The target, a bacterial MaoC-like domain-containing protein: MTINYSELTIGDKSPIWKRKTSFMEWNRFAAANDEFYLVHMDDQVAIKAENSEGAFGMGHMRFSYLHNAIRDWLGDEIEVKELLCRYTAINQKDDELSAELIVTEKFVNTDNENMLKLSVDVYRQDRISTTPGTALIKFPN

The starting design, a 90-residue minibinder: GTYYYDPETNRLRPVVGARDLSPEQRALAEAAALELIARYGAEDDVEKVRFEKVTRPDADGKRRPYVMIIILTKDGNDIIAFRVLGEPEN

Predicted complex (target, then binder):
């Protein structure tokens, strides 16, 4: 509904996406509320057990931020074909984290699917990269 | 399932069987993990690789298998990937 594939170009940047990491946000993640945005990674798990697994540690909170930022920007109808990152720095309590996404490639693949590739990262307020990676997105036909 | 990485042979060895992955899905997940290890030049840093199967709707609403690939490194700079495994399963 929000972003048409035709409207995206290489170099486009996601809207501002910021979260302050404090005791309250930490408790929400631990209680699995932020894992609700991981529903697109396993529909069976997401529908039934979204709030239970806690399968990943603190780096996984930043991984989930990347996924949530993608969904907030590109909507619910896209498919994340690949989200890849490396945890390169930690964040501490009270850090403000910014998920930043940039379109790096736009192409139609050999199956005639509309594809988008993103550069992704989560930055601390001091601009230290913590979670650099890439995403490969399919738009619906 | 849990796998150990052997840098001398560039192979993954299962520690615990990956019962939720078919043999074909397991081969795809292992190939993807080895590709990622090579991409990051992490051959000497990898300790363990984990796979977690995830099934969810794709862009067309069909249930499709994906894998979370978790490459645990000696220095704690883990490589994490979510990647499609194959065609829809029903």

The site centers on a target strand running from E79 to R86, with Y87 just beyond it and helical residues F56, H60, F63, H67 and R71 nearby. The binder's fifth strand pairs with this strand through backbone hydrogen bonds. All structures and outcomes here are computed predictions, and none comes from an experiment. Each step makes replacements in the template, the best binder so far, and is compared with it.

Step 1 is V54->L in the binder's third strand, where valine rests against target M41. The variant scores level with the template, which stays. Leucine finds no lasting contact, suggesting that the M41 contact contributes little.

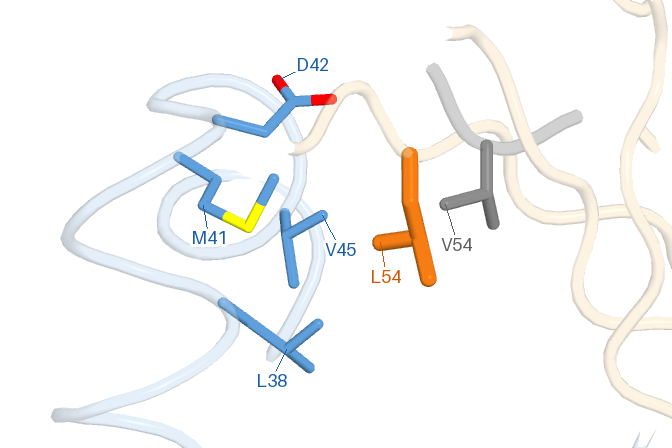
V54->L near target L38, M41, D42 and V45, with the old side chain gray, the new one orange and target residues blue. In every panel, a dashed line is a polar contact in that particular model; the discussion ignores those that don't recur across predictions.

Step 2 is I80->V in the fifth strand. Isoleucine lies against target F63 and Y87 and pairs its backbone with target C85. The replacement is computed to be favorable and enters the template. Valine keeps these contacts, while binder I70 now reaches target H60 and binder F82 reaches target H67. A smaller branched side chain may let the surfaces settle closer.

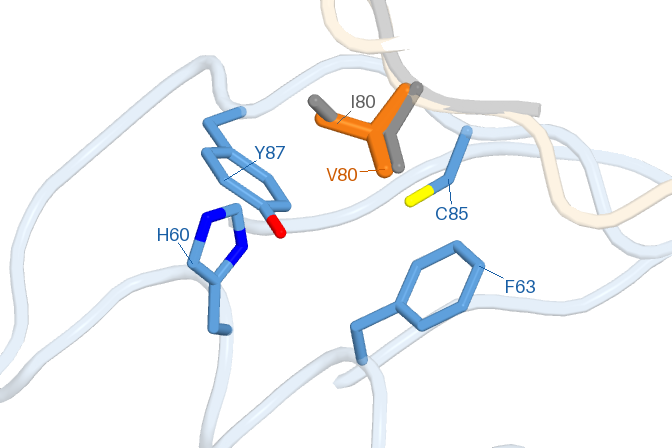
I80->V with target H60, F63, C85 and Y87.

Step 3 makes D78->L in the loop before the fifth strand, where aspartate shares a backbone hydrogen bond with target Y87. It scores far below the template and is dropped. No reliable binding arrangement emerges. Leucine could make the same backbone bond, so aspartate's side chain may matter for shaping the loop.

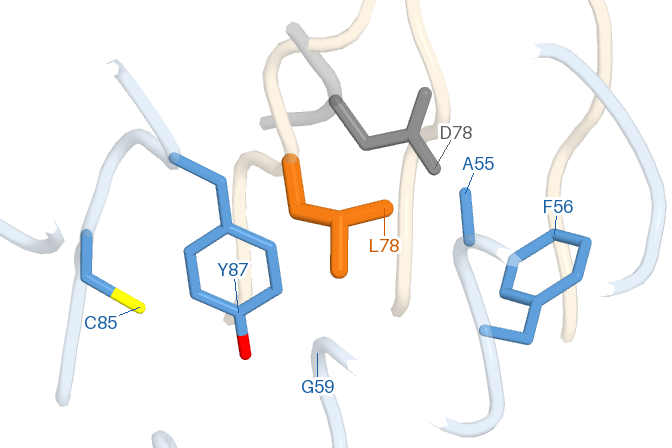
D78->L with target A55, F56, G59, C85 and Y87.

Step 4 combines Y4->V/V84->P. Binder Y4, in the first strand, has no persistent target contact, while V84, in the fifth, touches target K81 and bonds to its backbone. The pair scores above the template and is carried forward. V4 makes no steady contact, and P84, lacking an amide hydrogen, loses the bond and only grazes K81. Packing appears between binder M68 and target H60, and between binder R83 and target E82. This may compensate, but neither replacement can be credited alone.

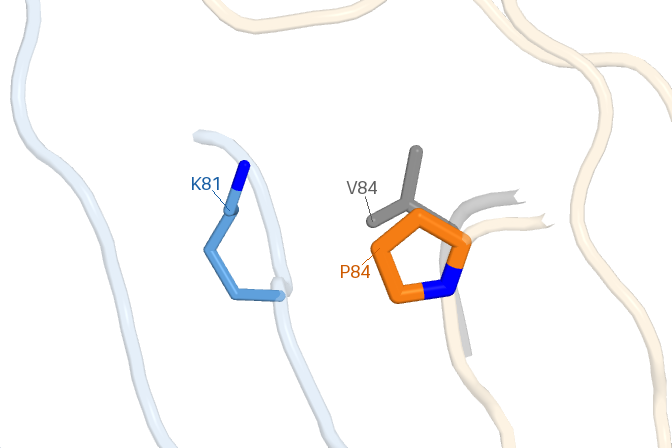
V84->P beside target K81, with the old binder laid onto the new pose.

Step 5 applies D78->L to the updated template, whose aspartate still bonds to target Y87 through the backbone. The result is computed to be strongly unfavorable and is discarded. Again the binder cannot be placed with confidence, so the preceding replacements do not make leucine tolerable.

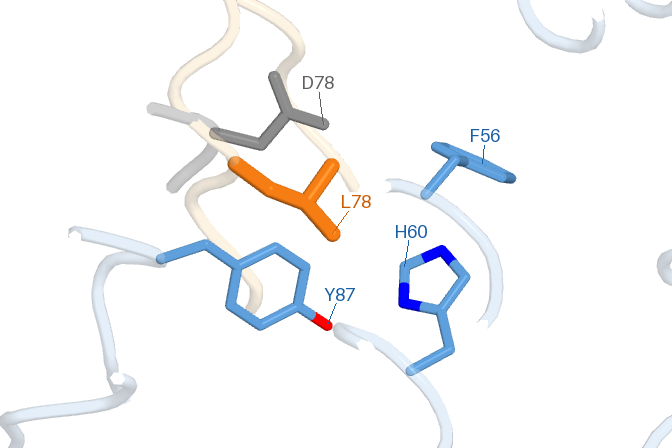
D78->L laid onto the earlier design's pose, with target F56, H60 and Y87.

Step 6 tries D78->N at the same backbone link to target Y87. It scores below the template, and aspartate stays. Asparagine preserves the bond and adds packing against Y87, while binder Y66 loses its packing with target E79. The milder penalty suggests that aspartate's shape does part of the work and its charge adds more.

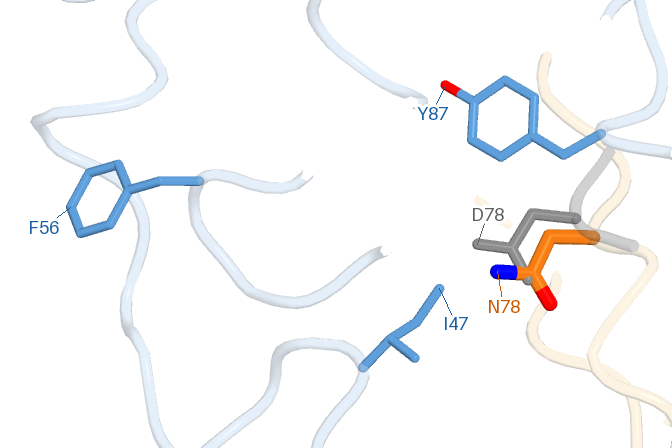
D78->N with target I47, F56 and Y87.

Step 7, D78->Q, puts a longer amide at the position bonded to target Y87. The variant falls far below the template and is set aside. It has no dependable pose, so polarity alone seems insufficient and length probably matters.

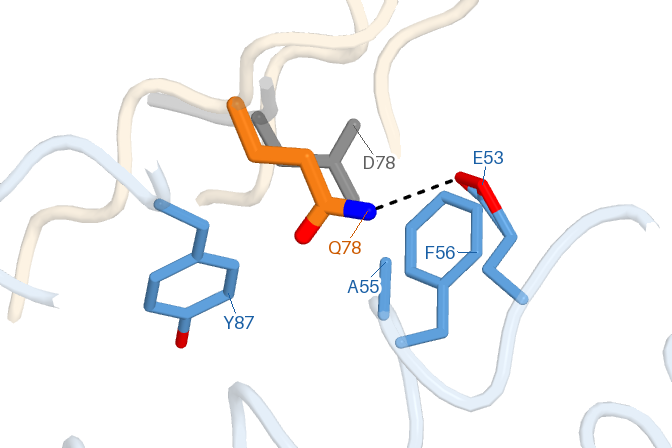
D78->Q with target E53, A55, F56 and Y87.

Step 8 is E52->G/D78->G. Binder E52, in the third strand, has no stable target contact here, and D78 holds its backbone bond to target Y87. The pair is computed to be highly unfavorable and is not kept. Its placement is uncertain. Glycine could loosen the strand, the loop or both.

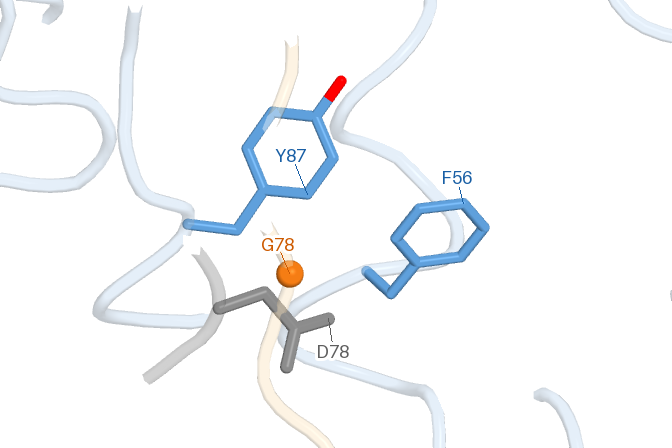
D78->G with target F56 and Y87.

Step 9 makes Y66->F in the fourth strand, where tyrosine leans on target E79 and hydrogen-bonds to it. This scores below the template, so tyrosine remains. Phenylalanine only brushes target E79 and V80, which suggests that the hydroxyl holds the ring in place in this pose.

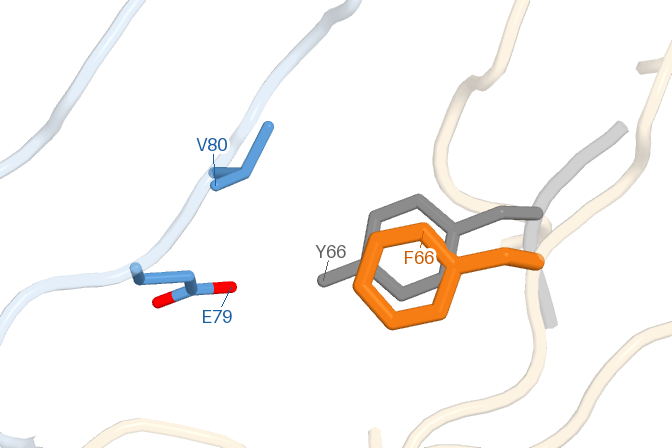
Y66->F with target E79 and V80.

Step 10 joins M68->Q/D78->N. Binder M68, in the fourth strand, sits against target H60 and F63, and D78 bonds to the backbone of target Y87. The variant scores far below the template and is dropped. No trustworthy pose results. Since D78->N alone costs less on this template, putting polar glutamine against an aromatic surface probably adds to the damage.

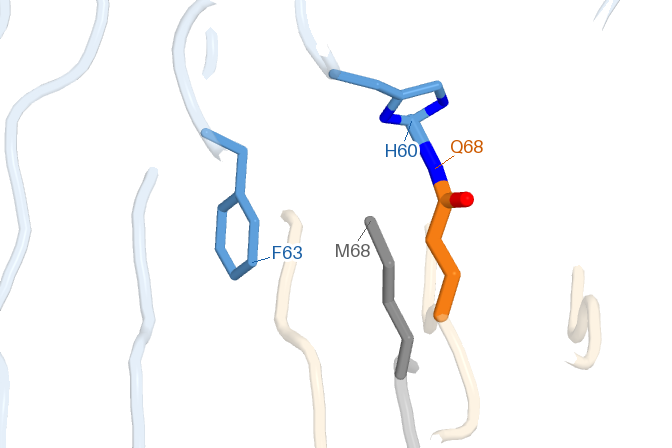
M68->Q with target H60 and F63.

Step 11 is F82->S in the fifth strand. Phenylalanine contacts target F63, H67 and V80 and pairs its backbone with target L83. The replacement is computed to be favorable and joins the template. Serine retains the F63 contact and the backbone bond. The pose shifts, bringing binder P84 against target K81 and separating binder Y66 from target E79. Less bulk may let the strands seat better, though the contacts alone do not explain the gain.

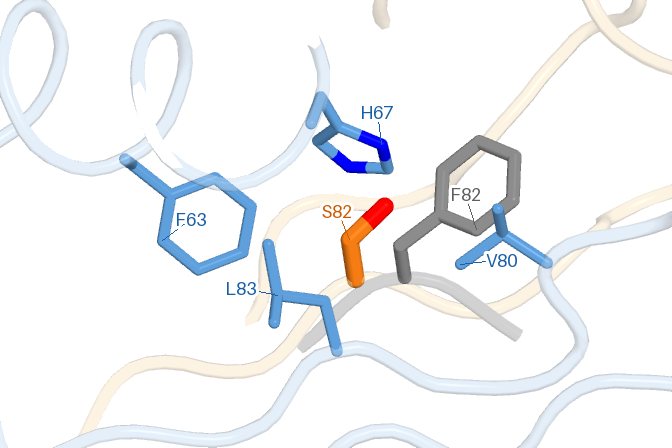
F82->S with target F63, H67, V80 and L83.

Step 12 makes R50->K/Y66->Q. Binder R50, in the third strand, skims target N51 and F56, and Y66 now lightly touches target V80. Together they score below the template, and neither is kept. K50 has no steady contact, and Q66 remains marginal. Binder S82 gains a hydrogen bond to target H67, but binder R64 loses its salt bridge to target E79, which may be the greater effect.

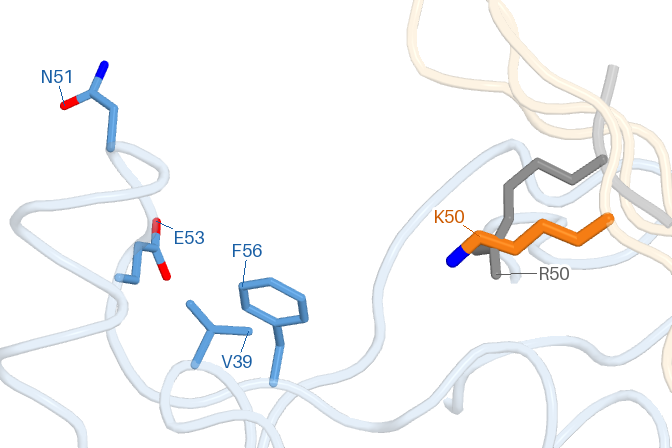
R50->K with target V39, N51, E53 and F56.

Step 13 is A42->V/A81->L. Binder A42 lies in a loop without lasting target contact, and A81, in the fifth strand, meets target L84. The pair scores above the template and replaces it. L81 spans target E82 and L84, while V42 just reaches target R86. Binder R39 and Y40 lose their packing with L84, and R39 its salt bridge with E82. Leucine plausibly takes over covering this face of the strand, although its effect is not isolated.

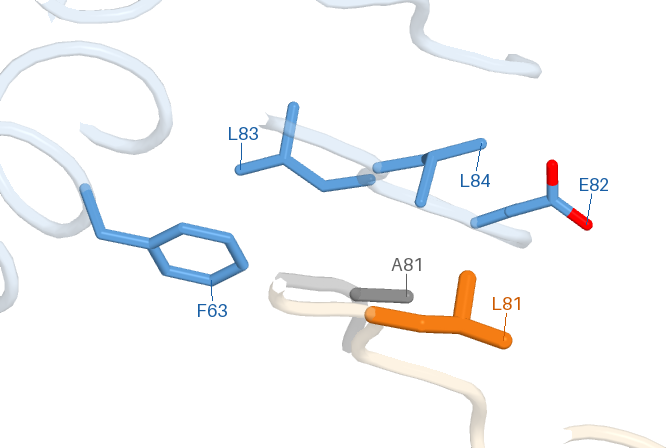
A81->L with target F63, E82, L83 and L84.

Step 14 combines N77->G/S82->N. Binder loop residue N77 rests on target R86 and bonds to it through the backbone, while S82 touches target F63 and pairs with target L83. The change is computed to be about neutral, and the template stands. G77 keeps the bond without the packing, binder G76 adds a backbone bond to R86, and N82 matches serine's contacts. Losses and gains may cancel.

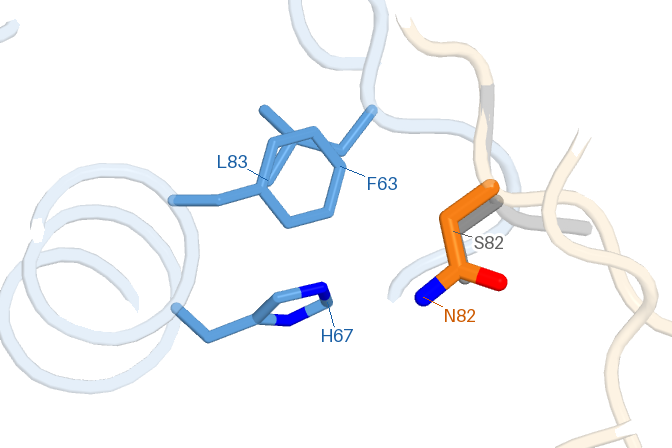
S82->N with target F63, H67 and L83.

Step 15 makes R56->E/A59->D in the third strand. R56 lies against target H67, and A59 has faint contact with target R71 and D76 through E79. The pair is computed to be unfavorable and is left out. In a shifted pose, E56 forms a salt bridge with R71, binder D58 loses its own, and D59 grazes D76. Binder Y66 gains contacts with target H67 and V80, but binder R64 nears the similarly charged R71. The added acids seem to trade one ion pair for another while inviting repulsion.

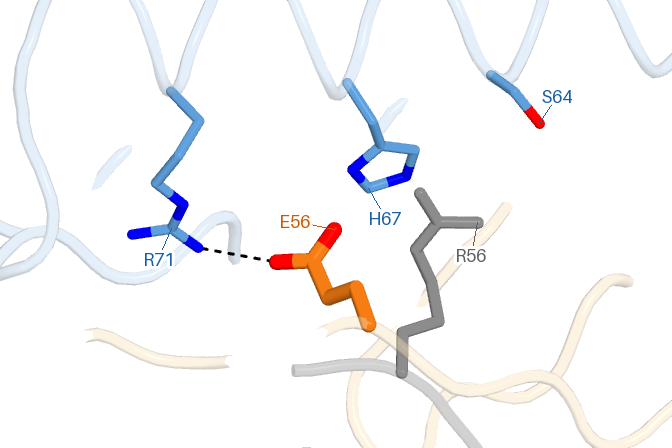
R56->E with target S64, H67 and R71.

Step 16 is R56->T/S82->M, where R56 contacts target H67 and S82 contacts target F63 and L83. The variant scores far below the template and is discarded. Both new residues reach target L38, and M82 also presses on F63, H67 and L83 while keeping the backbone bond. The pose moves, and binder D58 loses its contacts with target R71 and E79. Renewed bulk at binder position 82 may force this shift, but losing the arginine could also be responsible.

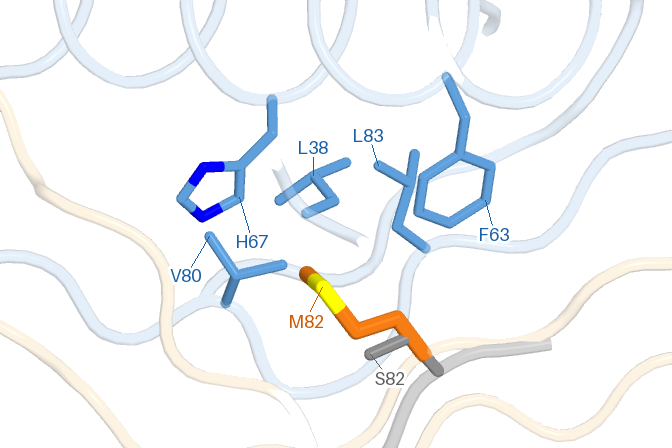
S82->M with target L38, F63, H67, V80 and L83.

The best design is the template from step 13, carrying Y4->V/A42->V/I80->V/A81->L/F82->S/V84->P. It scores far above the start, and its interface is predicted with confidence.

Its sequence: GTYVYDPETNRLRPVVGARDLSPEQRALAEAAALELIARYGVEDDVEKVRFEKVTRPDADGKRRPYVMIIILTKDGNDIVLSRPLGEPEN

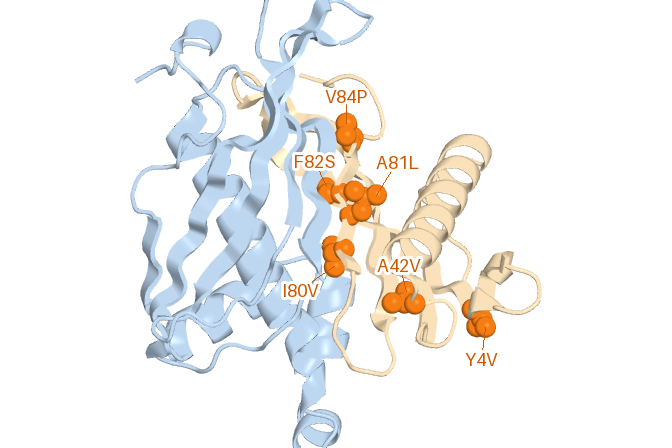
The whole final complex, with the target pale blue, the binder pale orange and side chains that differ from the start as orange spheres.

For this target, the predictions favor strand pairing, with binder positions 78, 80 and 82 bonded to the backbones of target Y87, C85 and L83. Aspartate is preferred at 78, where even asparagine carries a cost. Facing target F63, they favor valine at 80, a nonpolar methionine at 68, and serine over phenylalanine at 82. Leucine at 81, covering target E82 and L84, and proline at 84, against target K81, also fit, though each arrives with another replacement. Salt bridges from binder D58, R64 and R83 to target R71, E79 and E82 round out the modelled interface.

The predictions argue against longer or hydrophobic side chains at binder position 78. On the less direct evidence of paired replacements, they also discourage glycines at 52 and 78, glutamine at 68, added acids at 56 and 59, and threonine at 56 with methionine at 82. Variants that give up the salt bridge of binder D58 or R64 score lower even when they gain contacts elsewhere.